How can a binder grip a surface where oily and aromatic side chains lie among charged ones, partly on helices and partly on loops? That is the problem posed by this site on a winged helix-turn-helix domain-containing protein from Actinomycetes. The binder is a nanobody. All structures and outcomes here come from a structural model, so they are plausible predictions that no measurement has confirmed.

Target sequence: MLPENDDDDVGPHPDIRPGAPTPLYEQVADLIEARVRAGELKVESRLPAERDLRDYYGVAYVTIRRAMEILRERGTVQTVHGRGTFVVRMPRSK

Starting nanobody: QVQLVESGGGLVQPGRSLRLSCAASGYKDGFKFFAWYRQAPGKQRELVASILEDIFYYYADSVKGRFTISRDNGKNTVYLQMNSLKPEDTAVYYCNVGNRKYWGQGTQVTVSS

Computed backbone of the complex, before any changes:
């Protein structure tokens, strides 16, 4: 049996750089697009829910919400009411 | 109560393989996030590999190409296949579910001649 632990010296996901000049929401958006470019997220596939992404990246929920707004503005994803958020286009290379 | 049972650790020679298992129970809806962390003596616990919904995978650079995280959808069990083991992989390996909330007690992996 395991008690629920506090955050034991583990920070956010290692790919998140809190000290970098790039805002966290932009970092998250860029990371998701990198997965699409790498073929790890396929066009027409569904993203994990925002709350699960928050927990995965270890950032605030509003950071995830802002990242999703960026991805929608870029045309990389589309949110379908009642169905979730889907990758709809291969993002351009950076 | 959430319970995690880790197994598969041991002492092996460099270049050999081990497969770690972690069976998670006690959560009504099942877990979506699974991870393996490791901690060598005198070092901080580090993320080795993780999986979210069989969609998002992460591997530390030191293990890419050698370790594979996977899960059994029917059993709430996560695995870490560790190939081509090196002495630097020596550590206690911890299963984590629920993104840092629930931890196993750890299983020792020792890679030594």
């Amino acid at each position: 049996m395991l008690p629920e632990n506090d955050d034991d010296d583990v920070g956010p996901h290692p790919d998140i750089r809190p000290g970098a000049p790039t805002p966290l929401y932009e970092q998250v958006a860029d990371l998701i697009e990198a997965r699409v470019r790498a073929g790890e997220l396929k066009v027409e596939s569904r993203l994990p829910a925002e709350r699960d992404l928050r927990d995965y990246y270890g950032v605030a929920y509003v950071t995830i919400r802002r990242a999703m707004e960026i991805l929608r503005e870029r045309g990389t994803v589309q949110t379908v009411h009642g169905r979730g958020t889907f990758v709809v286009r291969m993002p351009r290379s950076k | 109560q959430v319970q995690l049972v880790e197994s598969g650790g041991g002492l092996v020679q460099p270049g050999r393989s081990l497969r770690l298992s972690c069976a998670a129970s006690g959560y009504k809806d099942g877990f979506k996030f699974f991870a393996w962390y490791r901690q060598a003596p005198g070092k901080q616990r580090e993320l080795v590999a993780s999986i979210l919904e069989d969609i998002f995978y992460y591997y530390a650079d030191s293990v890419k190409g050698r370790f594979t995280i996977s899960r059994d959808n029917g059993k709430n069990t996560v695995y870490l296949q560790m190939n081509s083991l090196k002495p630097e992989d020596t550590a206690v390996y911890y299963c984590n579910v629920g993104n840092r909330k629930y931890w196993g007690q750890g299983t020792q992996v020792t890679v030594s001649s």

Numbering is sequential along each chain and follows no antibody scheme. Target residues are labelled as such, and all others are the binder's. Each candidate is made from and compared with the running best, initially the starting nanobody.

## Candidate 1

Problem: Y57 in CDR2 forms a backbone hydrogen bond with target R35. What does Y57→T do?

Solution: The candidate ranks about the same, so tyrosine stays. T57 makes a backbone hydrogen bond with target Y56 instead, and several other contacts rearrange. A backbone interaction probably depends little on the side chain.

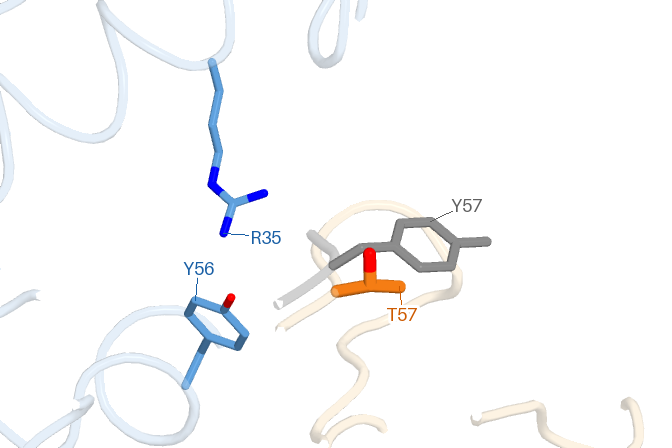
Y57→T near target R35 and Y56, with the old side chain gray, the new one orange and target residues blue. Throughout, dashed lines are the polar contacts of just the one model drawn; the discussion ignores those that don't recur across predictions.

## Candidate 2

Problem: In CDR2, S50 grazes target Y56, while L52 rests against target P48, D52 and Y56. How does S50→T + L52→Q fare?

Solution: Predicted binding is far weaker, and the pair is dropped. The model cannot place the binder with confidence. Glutamine's polar amide may suit the proline and tyrosine rings poorly, though the two replacements cannot be judged separately.

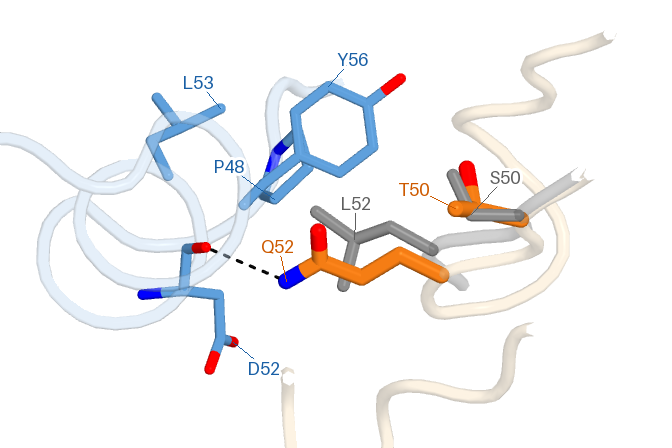
S50→T + L52→Q beside target P48, D52, L53 and Y56.

## Candidate 3

Problem: F56 in CDR2 nestles among target I32, R35, L41, P48, L53, Y56 and Y57. Binder Y58 lies against target H13 and P14. What follows from F56→R + Y58→W?

Solution: This candidate is much less likely to bind, by the model, and is set aside. No reliable arrangement of the complex emerges. Arginine would bring positive charge into a largely oily pocket beside target R35, although the bulkier tryptophan could also be responsible.

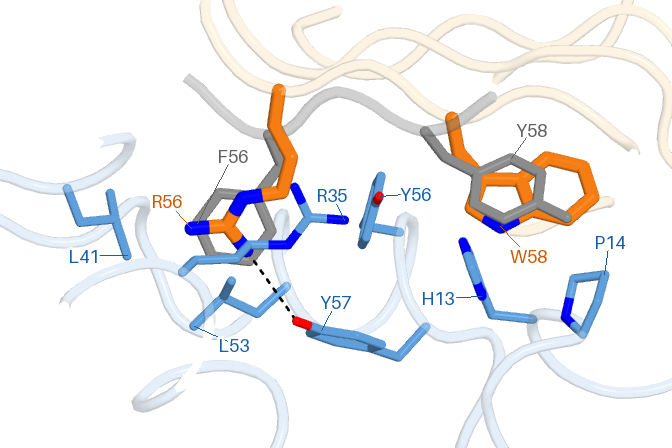
F56→R + Y58→W with target H13, P14, R35, L41 and Y56.

## Candidate 4

Problem: F56 fills that largely oily pocket with an aromatic ring. What happens with F56→L?

Solution: Computed binding goes up, and this becomes the running best. L56 touches only target R35, L41 and Y56. Elsewhere, K32 packs against target D52, L52 reaches target L53, and Y57 adds a backbone hydrogen bond to target Y56. A smaller side chain that is still hydrophobic may let its neighbours settle closer.

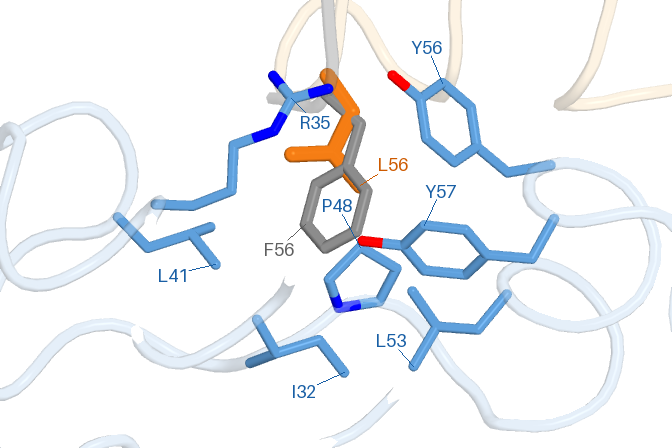
F56→L among target I32, R35, L41, P48, L53, Y56 and Y57.

## Candidate 5

Problem: F33 in CDR1 now leans on target D55 and Y56, both in a helix. How does F33→S compare?

Solution: Predicted binding is essentially unchanged, and F33 stays. S33 touches target D55 alone, while R100 gains a hydrogen bond to the backbone of target Y56. Either the ring contributes little or the new bond offsets its loss.

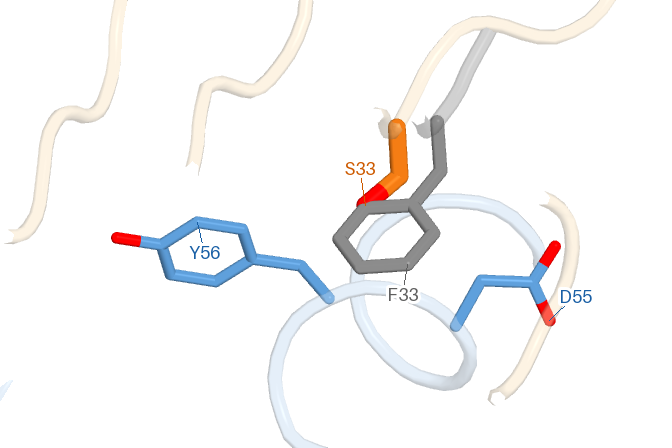
F33→S beside target D55 and Y56.

## Candidate 6

Problem: L52 sits against target P48, D52, L53 and Y56. What is the effect of L52→M?

Solution: The candidate ranks far lower, so leucine remains. M52 keeps the other contacts but misses target L53. Branched leucine may fit better than flexible, unbranched methionine, though this modest contact change hardly explains so large a drop.

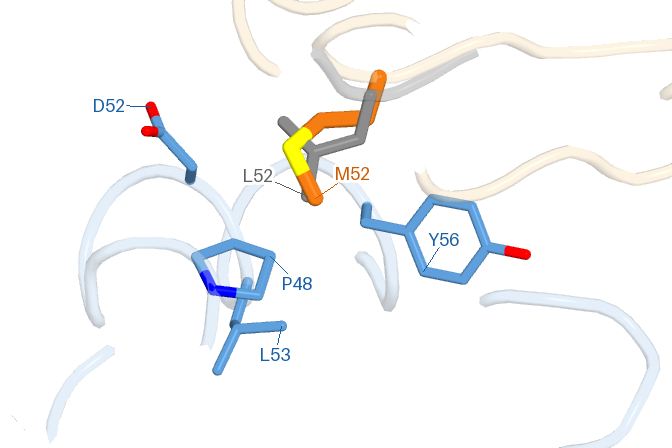
L52→M against target P48, D52, L53 and Y56.

## Candidate 7

Problem: E53 in CDR2 holds a negative charge near the likewise negative target D52. What does E53→R bring?

Solution: Computed binding holds about level, and the replacement is not kept. R53 forms a salt bridge with target D52. Turning repulsion into attraction may count for little here because water screens the charges.

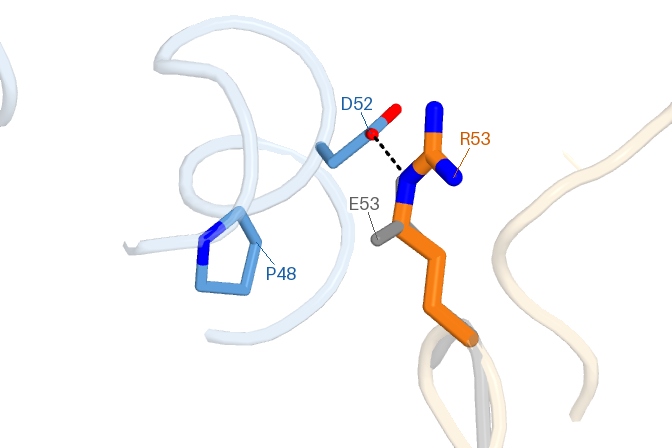
E53→R near target P48 and D52.

## Candidate 8

Problem: Y57 makes backbone hydrogen bonds with target R35 and Y56. R100 in CDR3 touches target V10 and hydrogen-bonds to the backbone of target G11. Where does Y57→N + R100→V rank?

Solution: It ranks alongside the running best, which stays in place. N57 preserves the backbone bonds, whereas V100 makes no lasting contact. Neither original side chain appears essential.

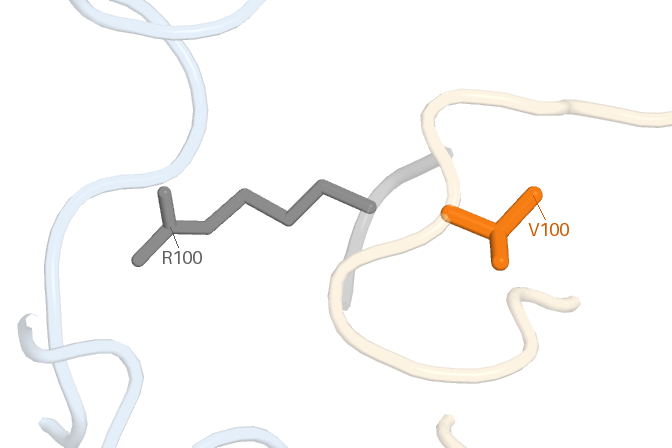
R100→V, with the old binder laid onto the new pose and no target residue near enough to draw.

## Candidate 9

Problem: L52 covers the patch formed by target P48, D52, L53 and Y56. How does the model respond to L52→D?

Solution: The replacement is expected to hurt badly and is discarded. The model finds no convincing pose. Burying a carboxylate on a mostly nonpolar patch is probably costly, especially beside the negative target D52.

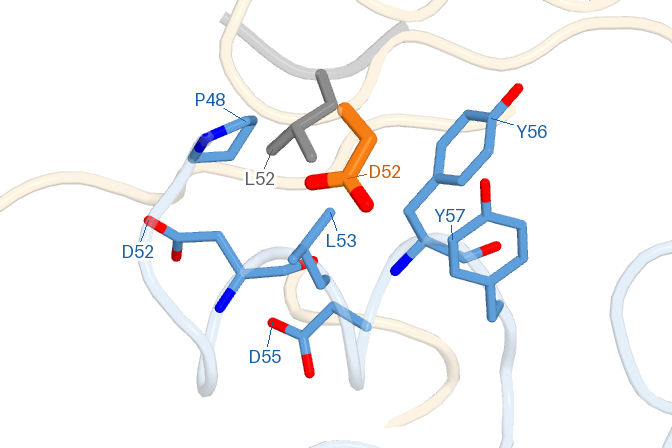
L52→D laid onto the earlier design's pose, near target P48, D52, L53 and Y56.

## Candidate 10

Problem: K32 in CDR1 touches target D52, and L52 meets target P48, D52, L53 and Y56. What comes of K32→T + L52→S?

Solution: Predicted binding is weaker, and neither replacement is kept. T32 hydrogen-bonds to target D52, and S52 reaches only target Y56. E53 gains a salt bridge with target R46, contact with target P48 and a hydrogen bond to the backbone of target A49. These gains may fail to repay the lost leucine packing, but the change at 32 could also contribute.

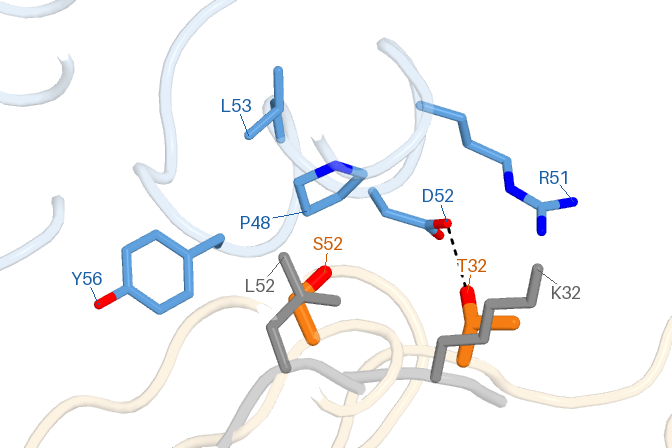
K32→T + L52→S with target P48, R51, D52, L53 and Y56.

## Candidate 11

Problem: In CDR3, N99 touches target D55, while R100 contacts target V10 and the backbone of target G11. What does N99→R + R100→G do?

Solution: The candidate is more likely to bind, by the model, and becomes the running best. The pose shifts. R99 stretches along target V10, P12, D55 and G58 and takes over the hydrogen bond to the backbone of target G11. G100 only brushes target V10. Arginine's reach and glycine's flexibility may work together, but neither is tested alone.

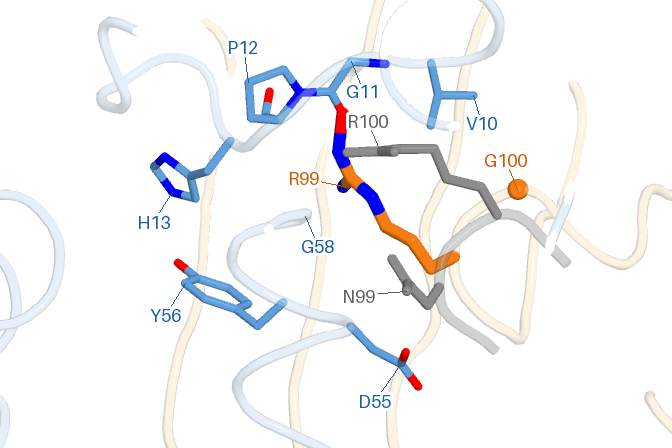
N99→R + R100→G near target V10, G11, P12, D55 and G58.

## Candidate 12

Problem: L56 touches target R35, L41 and Y56, and R99 spans target V10, G11, P12, D55 and G58. How does L56→Y + R99→D fare?

Solution: Computed binding goes down sharply, and the pair is dropped. Binder Y56 adds contacts with target P48, L53 and Y57, but binder Y57 loses its backbone bond to target R35. D99 gives up arginine's contacts and lies near the negative target E4. Charge repulsion, crowding by the ring, or both could be responsible.

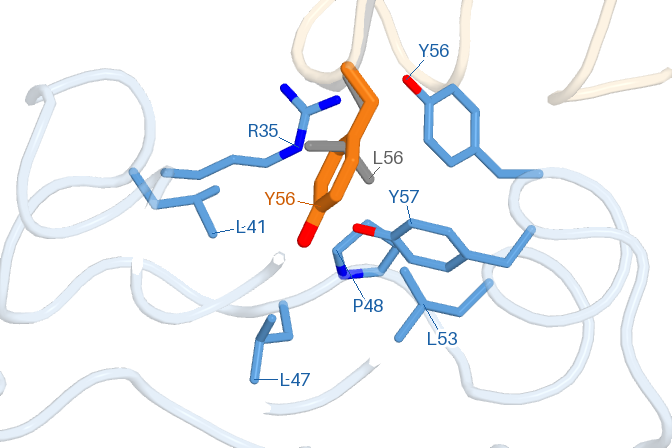
L56→Y among target R35, L41, P48, L53, Y56 and Y57.

## Candidate 13

Problem: F33 lies on target D55 and Y56, and I55 in CDR2 on target P48. What is expected of F33→M + I55→H?

Solution: The pair is expected to hurt and is not carried forward. M33 keeps target Y56 but loses target D55, and H55 still touches target P48. The more polar histidine may suit proline less well, though the contacts do not single out a cause.

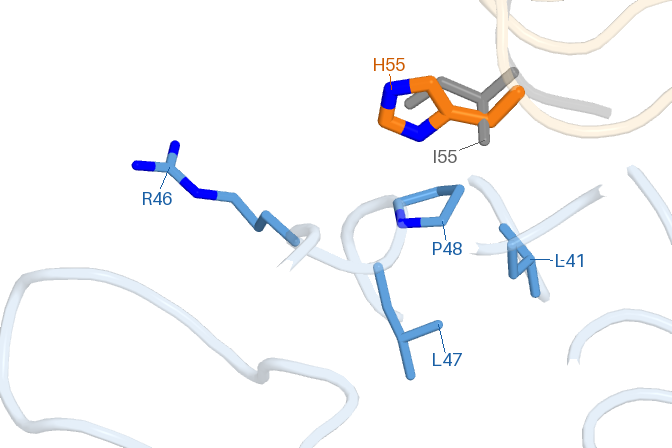
I55→H beside target L41, R46, L47 and P48.

## Candidate 14

Problem: L52 is in contact with target P48, D52, L53 and Y56. What results from L52→Y?

Solution: Predicted binding is much weaker, so leucine stays. Y52 hydrogen-bonds to target D52 but misses target L53, and K32 no longer packs against target D52. As with methionine, a different shape seems unable to reproduce leucine's fit.

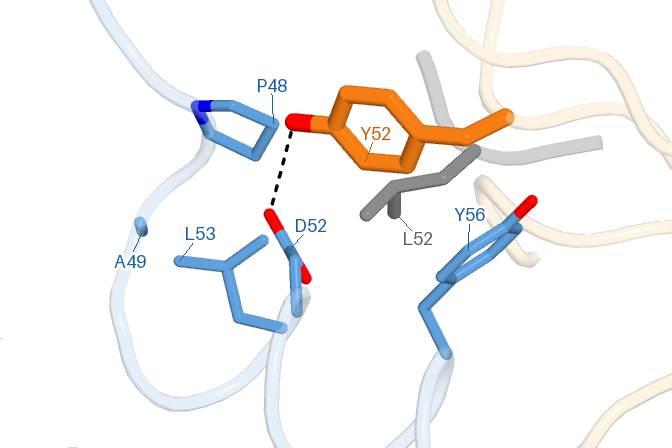
L52→Y against target P48, A49, D52, L53 and Y56.

## Candidate 15

Problem: F33 contacts target D55 and Y56, while S50 scarcely reaches target Y56. How does F33→V + S50→V compare?

Solution: It ranks higher and becomes the running best. In a shifted pose, V33 retains target D55 and Y56, and V50 now packs against target Y56. R99 loses its contact with target P12 and its bond to target G11. The compact, oily valines may enclose the target tyrosine more snugly, although the credit belongs to the pair.

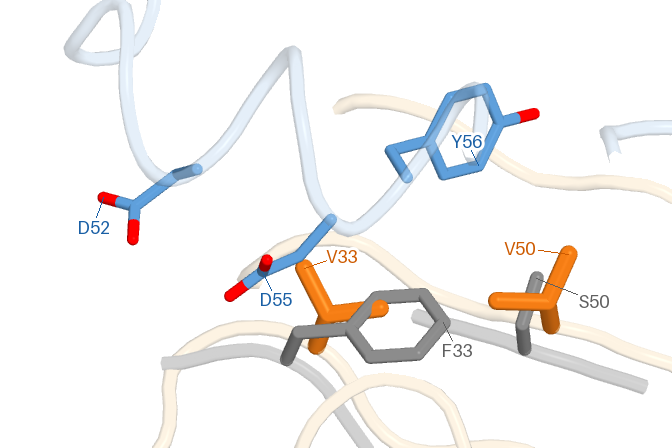
F33→V + S50→V with target D52, D55 and Y56.

## Candidate 16

Problem: Y57 still makes backbone hydrogen bonds with target R35 and Y56. What does Y57→T do in this setting?

Solution: Computed binding barely moves, and tyrosine stays. T57 makes the same bonds, again suggesting that the backbone does the work here.

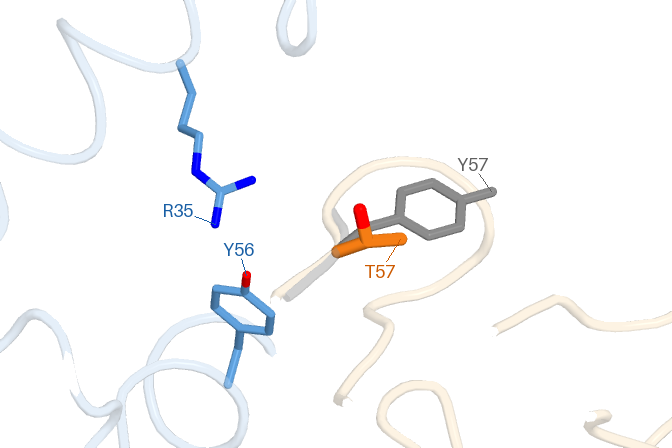
Y57→T beside target R35 and Y56.

## What the predictions favor

The overall best is candidate 15, which carries F33→V + S50→V + F56→L + N99→R + R100→G. It ranks far higher than the starting nanobody, and its interface is predicted with confidence.

Final sequence: QVQLVESGGGLVQPGRSLRLSCAASGYKDGFKVFAWYRQAPGKQRELVAVILEDILYYYADSVKGRFTISRDNGKNTVYLQMNSLKPEDTAVYYCNVGRGKYWGQGTQVTVSS

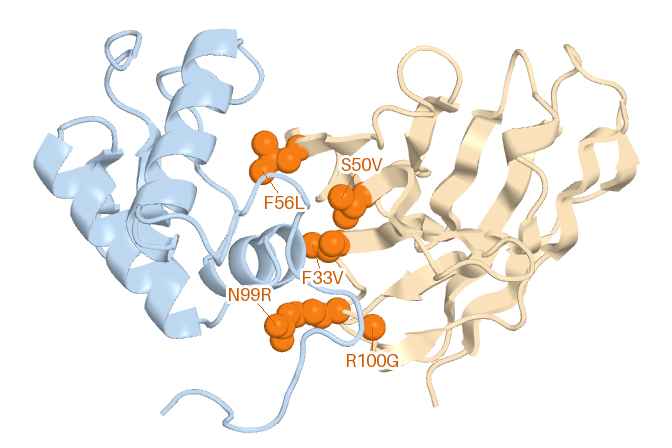
The whole final complex, with the target pale blue, the binder pale orange and side chains that differ from the start as orange spheres.

The predictions favor compact hydrophobic side chains around target Y56: leucine at binder positions 52 and 56, and valines together at 33 and 50. L52 looks the most demanding, since every candidate that replaces it ranks lower. At 56, leucine outranks phenylalanine despite touching less of the target.

Around this core, K32 meets target D52, and position 57 supplies backbone hydrogen bonds with tyrosine, threonine or asparagine. Y58 and framework L47 lie on target P14, while framework Y37 and W103 cover target V10. In CDR3, the model prefers R99 paired with G100, with the arginine ending up hydrogen-bonded to the backbone of target G58.

The predictions argue against acidic, aromatic or unbranched side chains at 52. Less certainly, because the evidence comes from paired replacements, they disfavor neutral polar residues at 52, arginine or tyrosine at 56, aspartate at 99, and M33 with H55. An added salt bridge or hydrogen bond is not expected to make up for a poorer fit in the hydrophobic core.